User: I'm starting from an 81-residue minibinder against a STAS domain-containing protein from an Ignavibacteriota bacterium.

Target: MENELFNKMENKEVKSNADFYLSRKRNRFRNLYDNATDNTIVMLEIERGTVYDAKDFYEYVSNLIENDKTRIIIDLENVYFLDSVFFGSLIKLLKLADKKLGYVKLIVDYNSKPELLSISNFEGIFEIYPNLYSALNTNKAI

Binder: MSIVDKIAERFIERAIERGLIEDDDSVVIIIVKGLALGYLEDPDFEPDDMKYYFPGGDPEELYEVLKEVVEEVREEEEEEQ

Co-folded model of the target and the binder:
């Protein structure tokens, strides 16, 4: 039981050293599928959401949506800044999920990231939650 | 100054002038630049898509401002050689 979390953290499915080394991205994006709620949690391993990563981010998440993962939760825990290009990518993903009768939710904890307090203007656009429990649905785990 | 920056600046000025939005703080600037990018990238952009940028706004009026501004900026870019 304890080794399950440890094994996840030590996932070493690298085919060759060259493939691993050339992957400069180092898994900038990861996802986990939650069977219980049919949600897909996308985790950003980047600190700044900018034009540098916007295209690859869009392609990563849109591929999930095109493969019927239409209930998307984007965890911005590590993110301290968003530029307009990355915001544009978030909007395009919201439109894409919406057309498939899904959604895009964001996890932003304003208490720990006051730099993102201006994100509150996005609350009219996105469903924003302070943590994963809140984002998964109205059925809070106890 | 990029075409997106020109569109965003002019859209904000005109939308405020027409009473369609109230403020131009840093978040509004981010939203409007994203809007400009979305409009330029999507030939099927519709007035109803404005709801994803200004959910409390009038999508038809905001779309008309966007269309006007984009046309003006495109014409100016062509004249600058």
């Amino acid at each position: 039981m304890e080794n399950e979390l440890f094994n996840k953290m030590e996932n070493k499915e690298v085919k060759s050293n060259a493939d691993f080394y050339l992957s400069r991205k180092r898994n900038r994006f990861r996802n986990l599928y939650d069977n219980a709620t049919d949600n897909t949690i996308v985790m950003l391993e980047i600190e700044r959401g900018t034009v540098y990563d916007a295209k690859d981010f869009y392609e990563y998440v849109s591929n999930l949506i095109e493969n019927d993962k239409t209930r998307i939760i984007i965890d911005l825990e590590n993110v301290y800044f968003l530029d307009s290009v990355f915001f544009g990518s978030l909007i395009k993903l919201l439109k894409l999920a919406d057309k498939k009768l899904g959604y895009v939710k964001l996890i932003v904890d304003y208490n720990s990231k006051p730099e993102l307090l201006s994100i509150s203007n996005f609350e009219g656009i996105f469903e924003i939650y302070p943590n994963l429990y809140s984002a998964l649905n109205t059925n809070k785990a106890i | 100054m990029s075409i997106v920056d020109k569109i965003a600046e002019r859209f904000i000025e005109r939308a405020i002038e027409r009473g369609l939005i109230e403020d131009d703080d840093s978040v509004v600037i981010i939203i409007v630049k994203g809007l400009a990018l979305g409009y330029l990238e999507d030939p099927d952009f519709e007035p109803d898509d404005m709801k994803y940028y200004f959910p409390g706004g009038d999508p038809e009026e905001l779309y008309e401002v966007l269309k006007e501004v984009v046309e003006e900026v495109r014409e100016e870019e062509e004249e600058e050689q």

How does the binder sit?

Model: Every structure and binding change here is a computational prediction, not an observation. On binder helix 2, V27, I30 and I31 cover a patch around target F87 and F122, while K33 and L37 meet target S84 and V85. Binder E41 forms a salt bridge with target K92, as binder D42 and D49 do with target K95. On helix 3, Y52 lies against target L94 and K95 and hydrogen-bonds to D98, and Y53 meets target F87 and I91. Binder loop residue P55 rests on target G124 and I125.

User: Would I regret ordering P55I?

Model: Probably; predicted binding gets far worse. The mutant has no reliable placement. Proline's rigid ring may shape the loop that meets target G124 and I125.

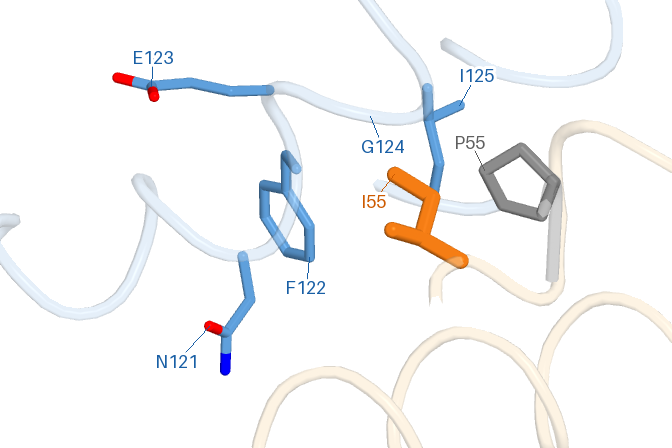
P55I overlaid on the earlier pose near target G124 and I125, with the old side chain gray, the new one orange and target residues blue. Dashes in these pictures mark polar contacts in a single prediction; the discussion ignores those that don't recur across predictions.

User: Give me a call on K33Q: keep, cut, or indifferent?

Model: Indifferent; predicted binding is about flat, so K33 stays. Glutamine still meets target S84, though binder V27 loses target N121 and F122.

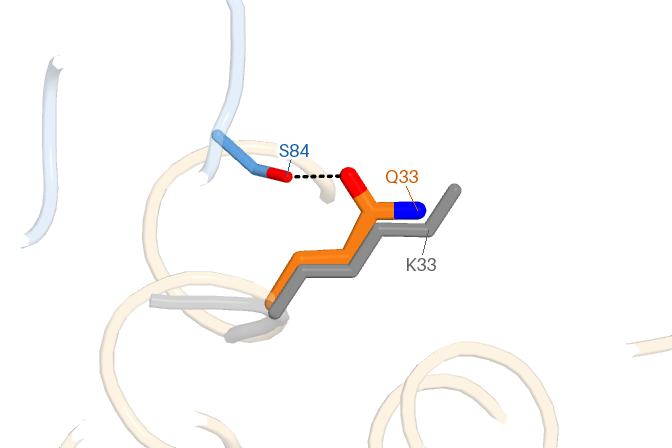
K33Q beside target S84.

User: Sort G34F with Y52E and P55F: stronger, weaker, or no change?

Model: Far weaker in the prediction, with no dependable pose. Phenylalanine 34 may crowd target S84 and F87, glutamate may repel target D98, and the loop loses its proline. Their effects can't be separated.

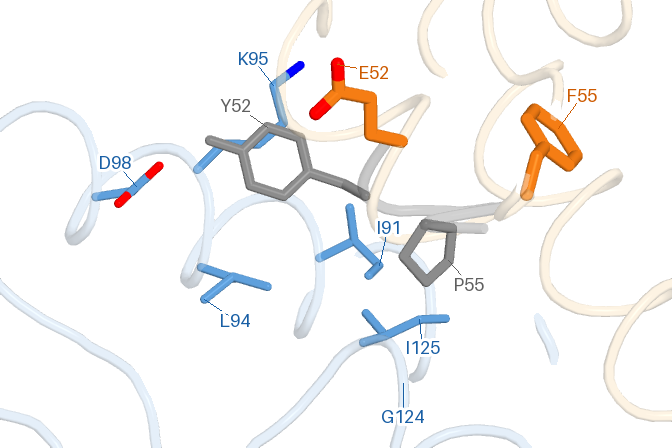
Y52E and P55F overlaid on the earlier pose near target K95, D98 and I125.

User: What does I30M do to affinity?

Model: It raises predicted affinity, and this mutant becomes the working design. Isoleucine touches target F87, whereas methionine reaches target D83, S84 and F122. Its longer, flexible chain may follow this surface better.

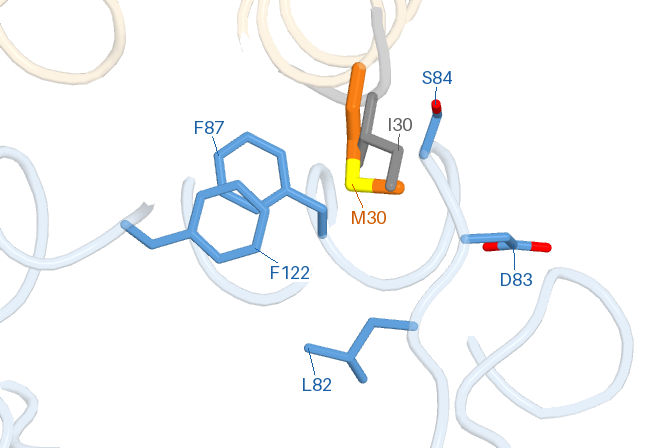
I30M among target D83, S84, F87 and F122.

User: What would you expect from I31V, D44V and Y52K together?

Model: Much weaker predicted binding, without a convincing pose. Valine shortens a contact with target F87, F122 and I125, and lysine replaces an aromatic ring with positive charge beside target K95. Either could hurt. Binder D44, in a loop, has no lasting contact to lose.

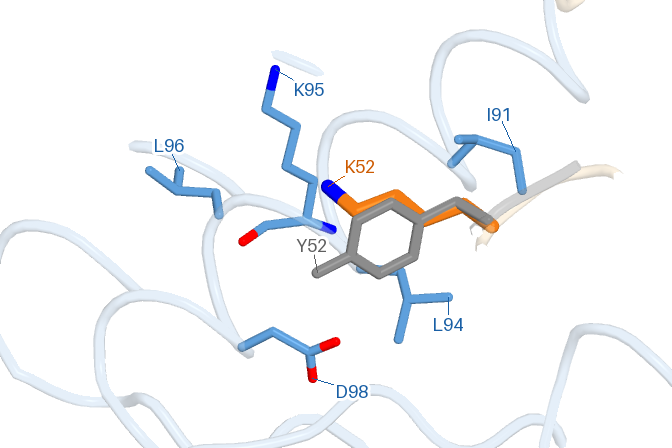
Y52K overlaid on the earlier pose near target L94, K95 and D98.

User: Is G34A something I'd regret ordering?

Model: No, predicted binding improves greatly, and A34 joins the working design. Glycine grazes target S84; alanine also brushes F87 and G88. Binder I31 and E41 gain packing against target N121 and K92, respectively. The methyl may fill a small gap and steady helix 2.

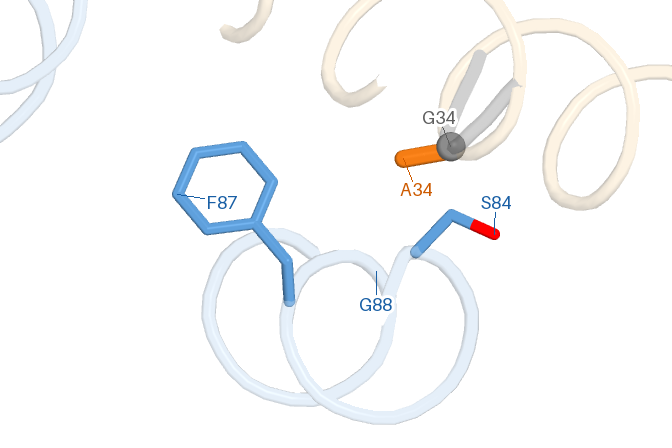
G34A facing target S84, F87 and G88.

User: Keep, cut, or indifferent on V27G?

Model: Indifferent; computed binding hardly moves, so the change isn't adopted. Valine's packing against target I119 gives way to glancing contacts with I119, S120 and N121, suggesting this side chain contributes little.

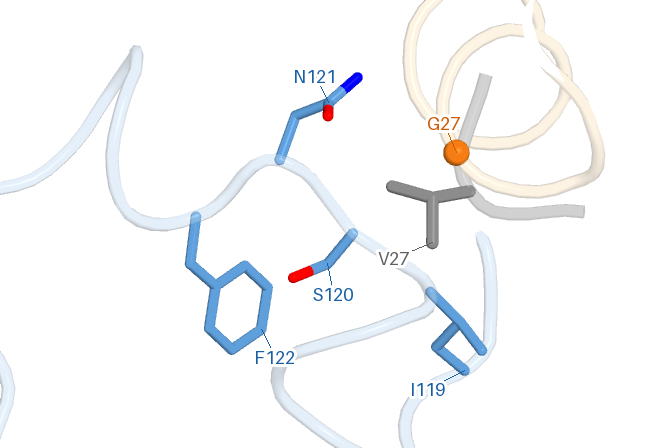
V27G near target I119, S120 and N121.

User: Which bin for L37W: stronger, weaker, or no change?

Model: Weaker, as modelled. Leucine rests on target V85, while tryptophan finds no stable contact, perhaps being too bulky. Binder I31 and E41 also lose some packing, despite a new salt bridge from binder D49 to target K99.

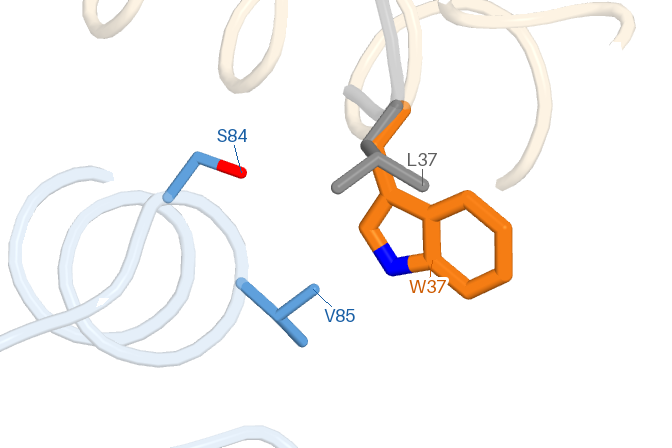
L37W near target S84 and V85.

User: What do V27P, Y53A and P55G together do to affinity?

Model: They sharply reduce predicted affinity, leaving no trustworthy pose. Alanine removes the ring on target I91, glycine may loosen the loop at target I125, and proline may distort helix 2. No single culprit is established.

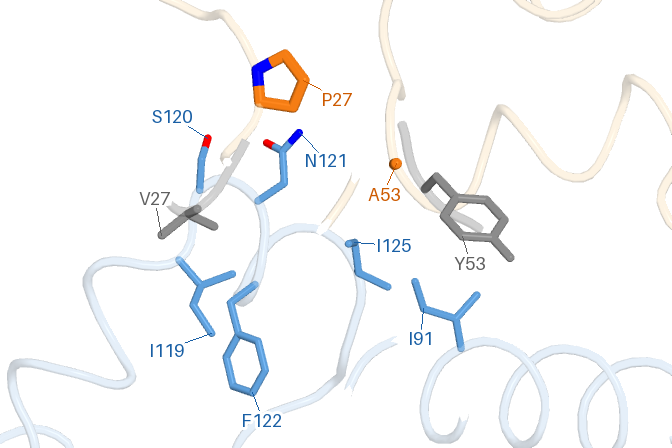
Y53A and V27P with target I91, I119 and I125.

User: What should I expect from K33Q on the current working design?

Model: Probably nothing; predicted binding is again similar. Either side chain meets target S84, and binder I31 loses target N121 at no evident cost.

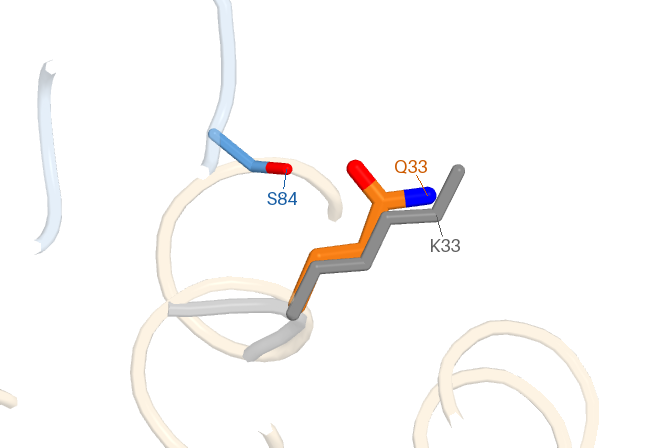
K33Q next to target S84.

User: Would I regret ordering M30Q with E41R and D42K?

Model: Probably; modelled binding gets far worse, and the pose shifts. The charge reversals lose their salt bridges to target K92 and K95, plausibly through repulsion. Binder residue 30 leaves target D83, S84 and F87 and only skims G124 and I125.

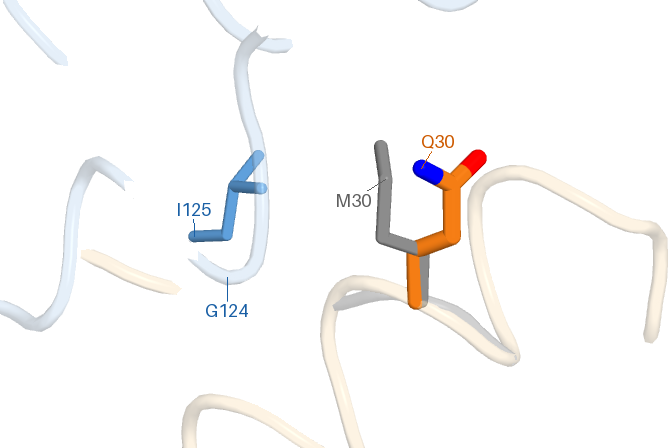
M30Q near target G124 and I125, with the old binder overlaid on the new pose.

User: Your call on I31T: keep, cut, or indifferent?

Model: Indifferent; predicted binding is roughly level, so I31 stays. Isoleucine sits against target F87, N121 and I125, while the smaller, polar threonine just brushes F87, S120 and I125. A new salt bridge from binder D49 to target K99 may compensate.

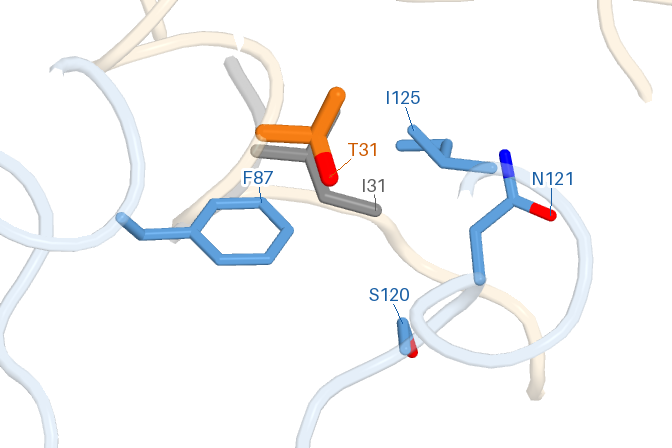
I31T near target F87, S120, N121 and I125.

User: Sort E41R alone: stronger, weaker, or no change?

Model: Far weaker, by prediction. Glutamate lies against target K92 and pairs with its charge; arginine holds no contact. This isolates position 41 and suggests that opposite charges matter here.

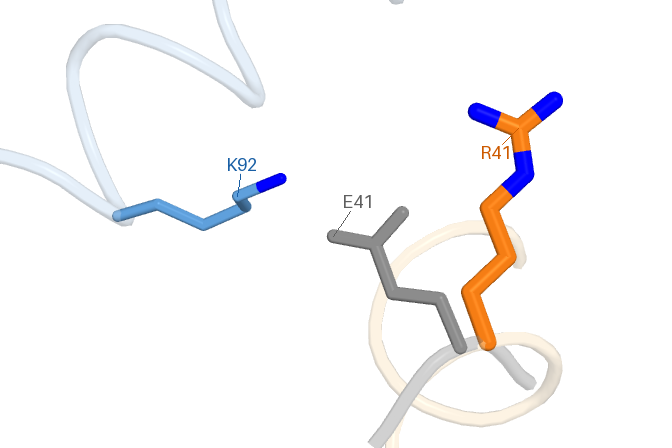
E41R beside target K92.

User: What happens to affinity with V27L, M30L and Y52K?

Model: Predicted affinity falls steeply, and no clear pose emerges. The leucines alter residues facing target I119 and F87, and lysine replaces the tyrosine bonded to target D98. Every mutant replacing Y52 so far fares badly, but always alongside other changes.

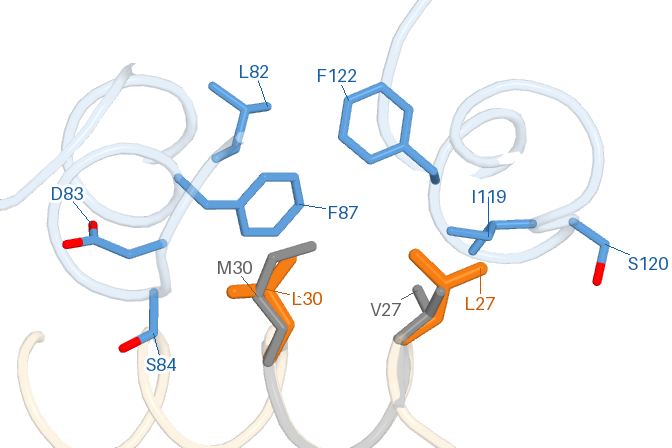
M30L and V27L overlaid on the earlier pose near target D83, S84, F87 and I119.

User: How would you expect V27G, I31T and G38N together to affect binding?

Model: They are predicted to strengthen it, and all three enter the working design. On helix 2, G38 has no lasting contact, but asparagine hydrogen-bonds to the backbone of target G88 and nestles against G88 and K92. Binder G27 and T31 touch only lightly. Binder L37 gains target S84, while E41 loses its packing on target K92 but keeps the salt bridge. Since V27G and I31T are each neutral alone, G38N is the likeliest cause, though it isn't tested separately.

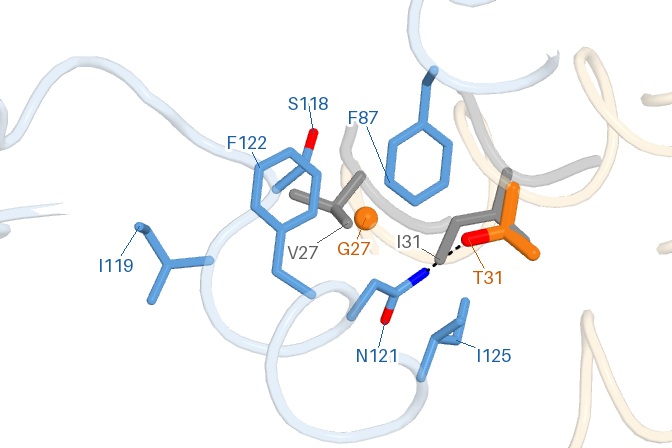
I31T and V27G near target F87, S118, N121 and I125.

User: Is K33V an order I'd regret?

Model: Not really; predicted binding is essentially unchanged, and K33 stays. Valine still touches target S84, and a new contact between binder M30 and target S120 brings no clear benefit.

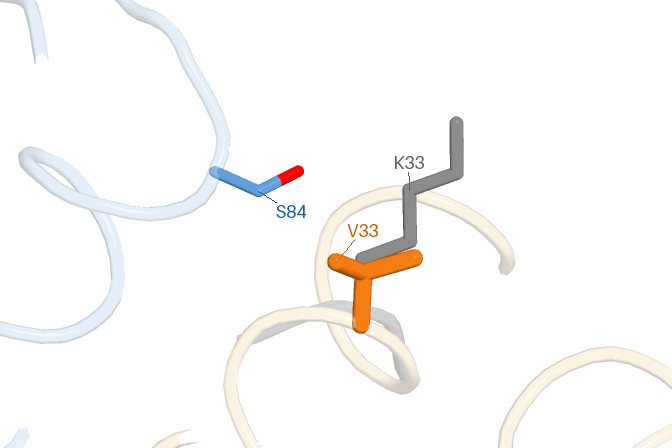
K33V beside target S84.

User: Keep, cut, or indifferent on K33R?

Model: Indifferent; computed binding is about flat, so lysine remains. Arginine meets target S84 too, suggesting that this contact depends little on length or charge.

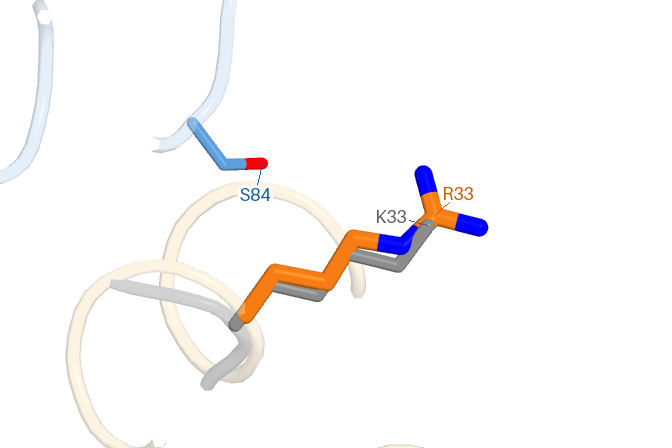
K33R beside target S84.

User: Where does A34L go: stronger, weaker, or no change?

Model: Far weaker in the prediction, with no credible pose. Alanine already grazes target S84, F87, G88 and I91, so leucine probably doesn't fit.

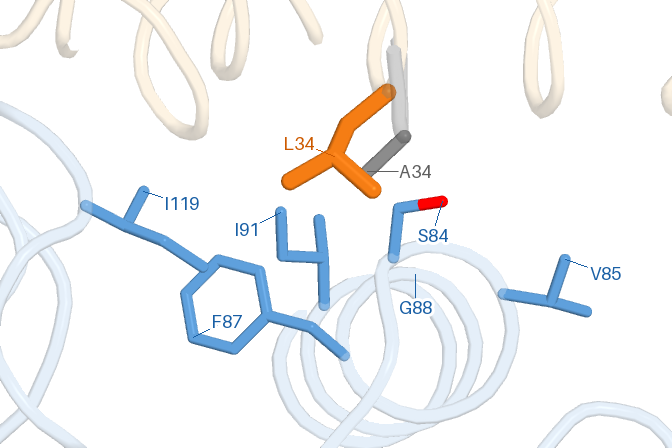
A34L facing target S84, F87, G88 and I91.

User: Which design comes out best, and what does this target want?

Model: The best carries V27G, I30M, I31T, G34A and G38N, and is predicted to bind far better than the start.

Its sequence: MSIVDKIAERFIERAIERGLIEDDDSGVIMTVKALALNYLEDPDFEPDDMKYYFPGGDPEELYEVLKEVVEEVREEEEEEQ

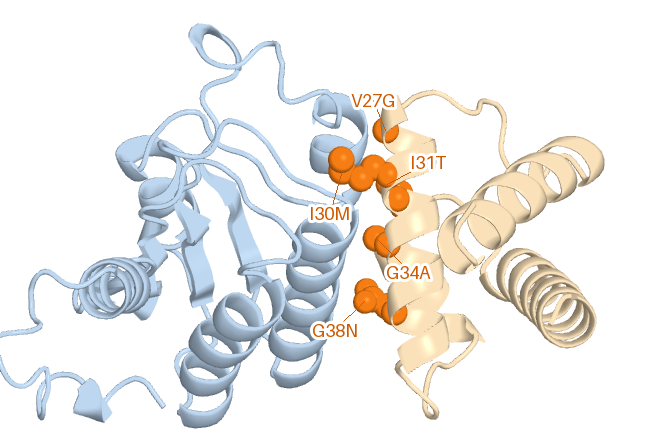
The final complex, with the target pale blue, the binder pale orange and side chains that differ from the start as orange spheres.

The predictions favor a close fit along binder helix 2: flexible methionine at 30 against target D83, S84 and F87, alanine at 34, leucine at 37 on target V85, and probably asparagine at 38 for the backbone of target G88. They favor acidic binder residues facing the target's lysines, most clearly E41 opposite K92, with D42 and D49 opposite K95.

They also favor keeping binder P55 on target I125. Binder Y52, at target L94, K95 and D98, and Y53, at target I91, look worth keeping too, though that evidence comes from combined changes. Binder position 27 tolerates glycine, 31 tolerates threonine, and 33 accepts varied side chains. The changes to avoid, as modelled, are bulk at 34, tryptophan at 37, positive charge at 41 and replacing the proline at 55.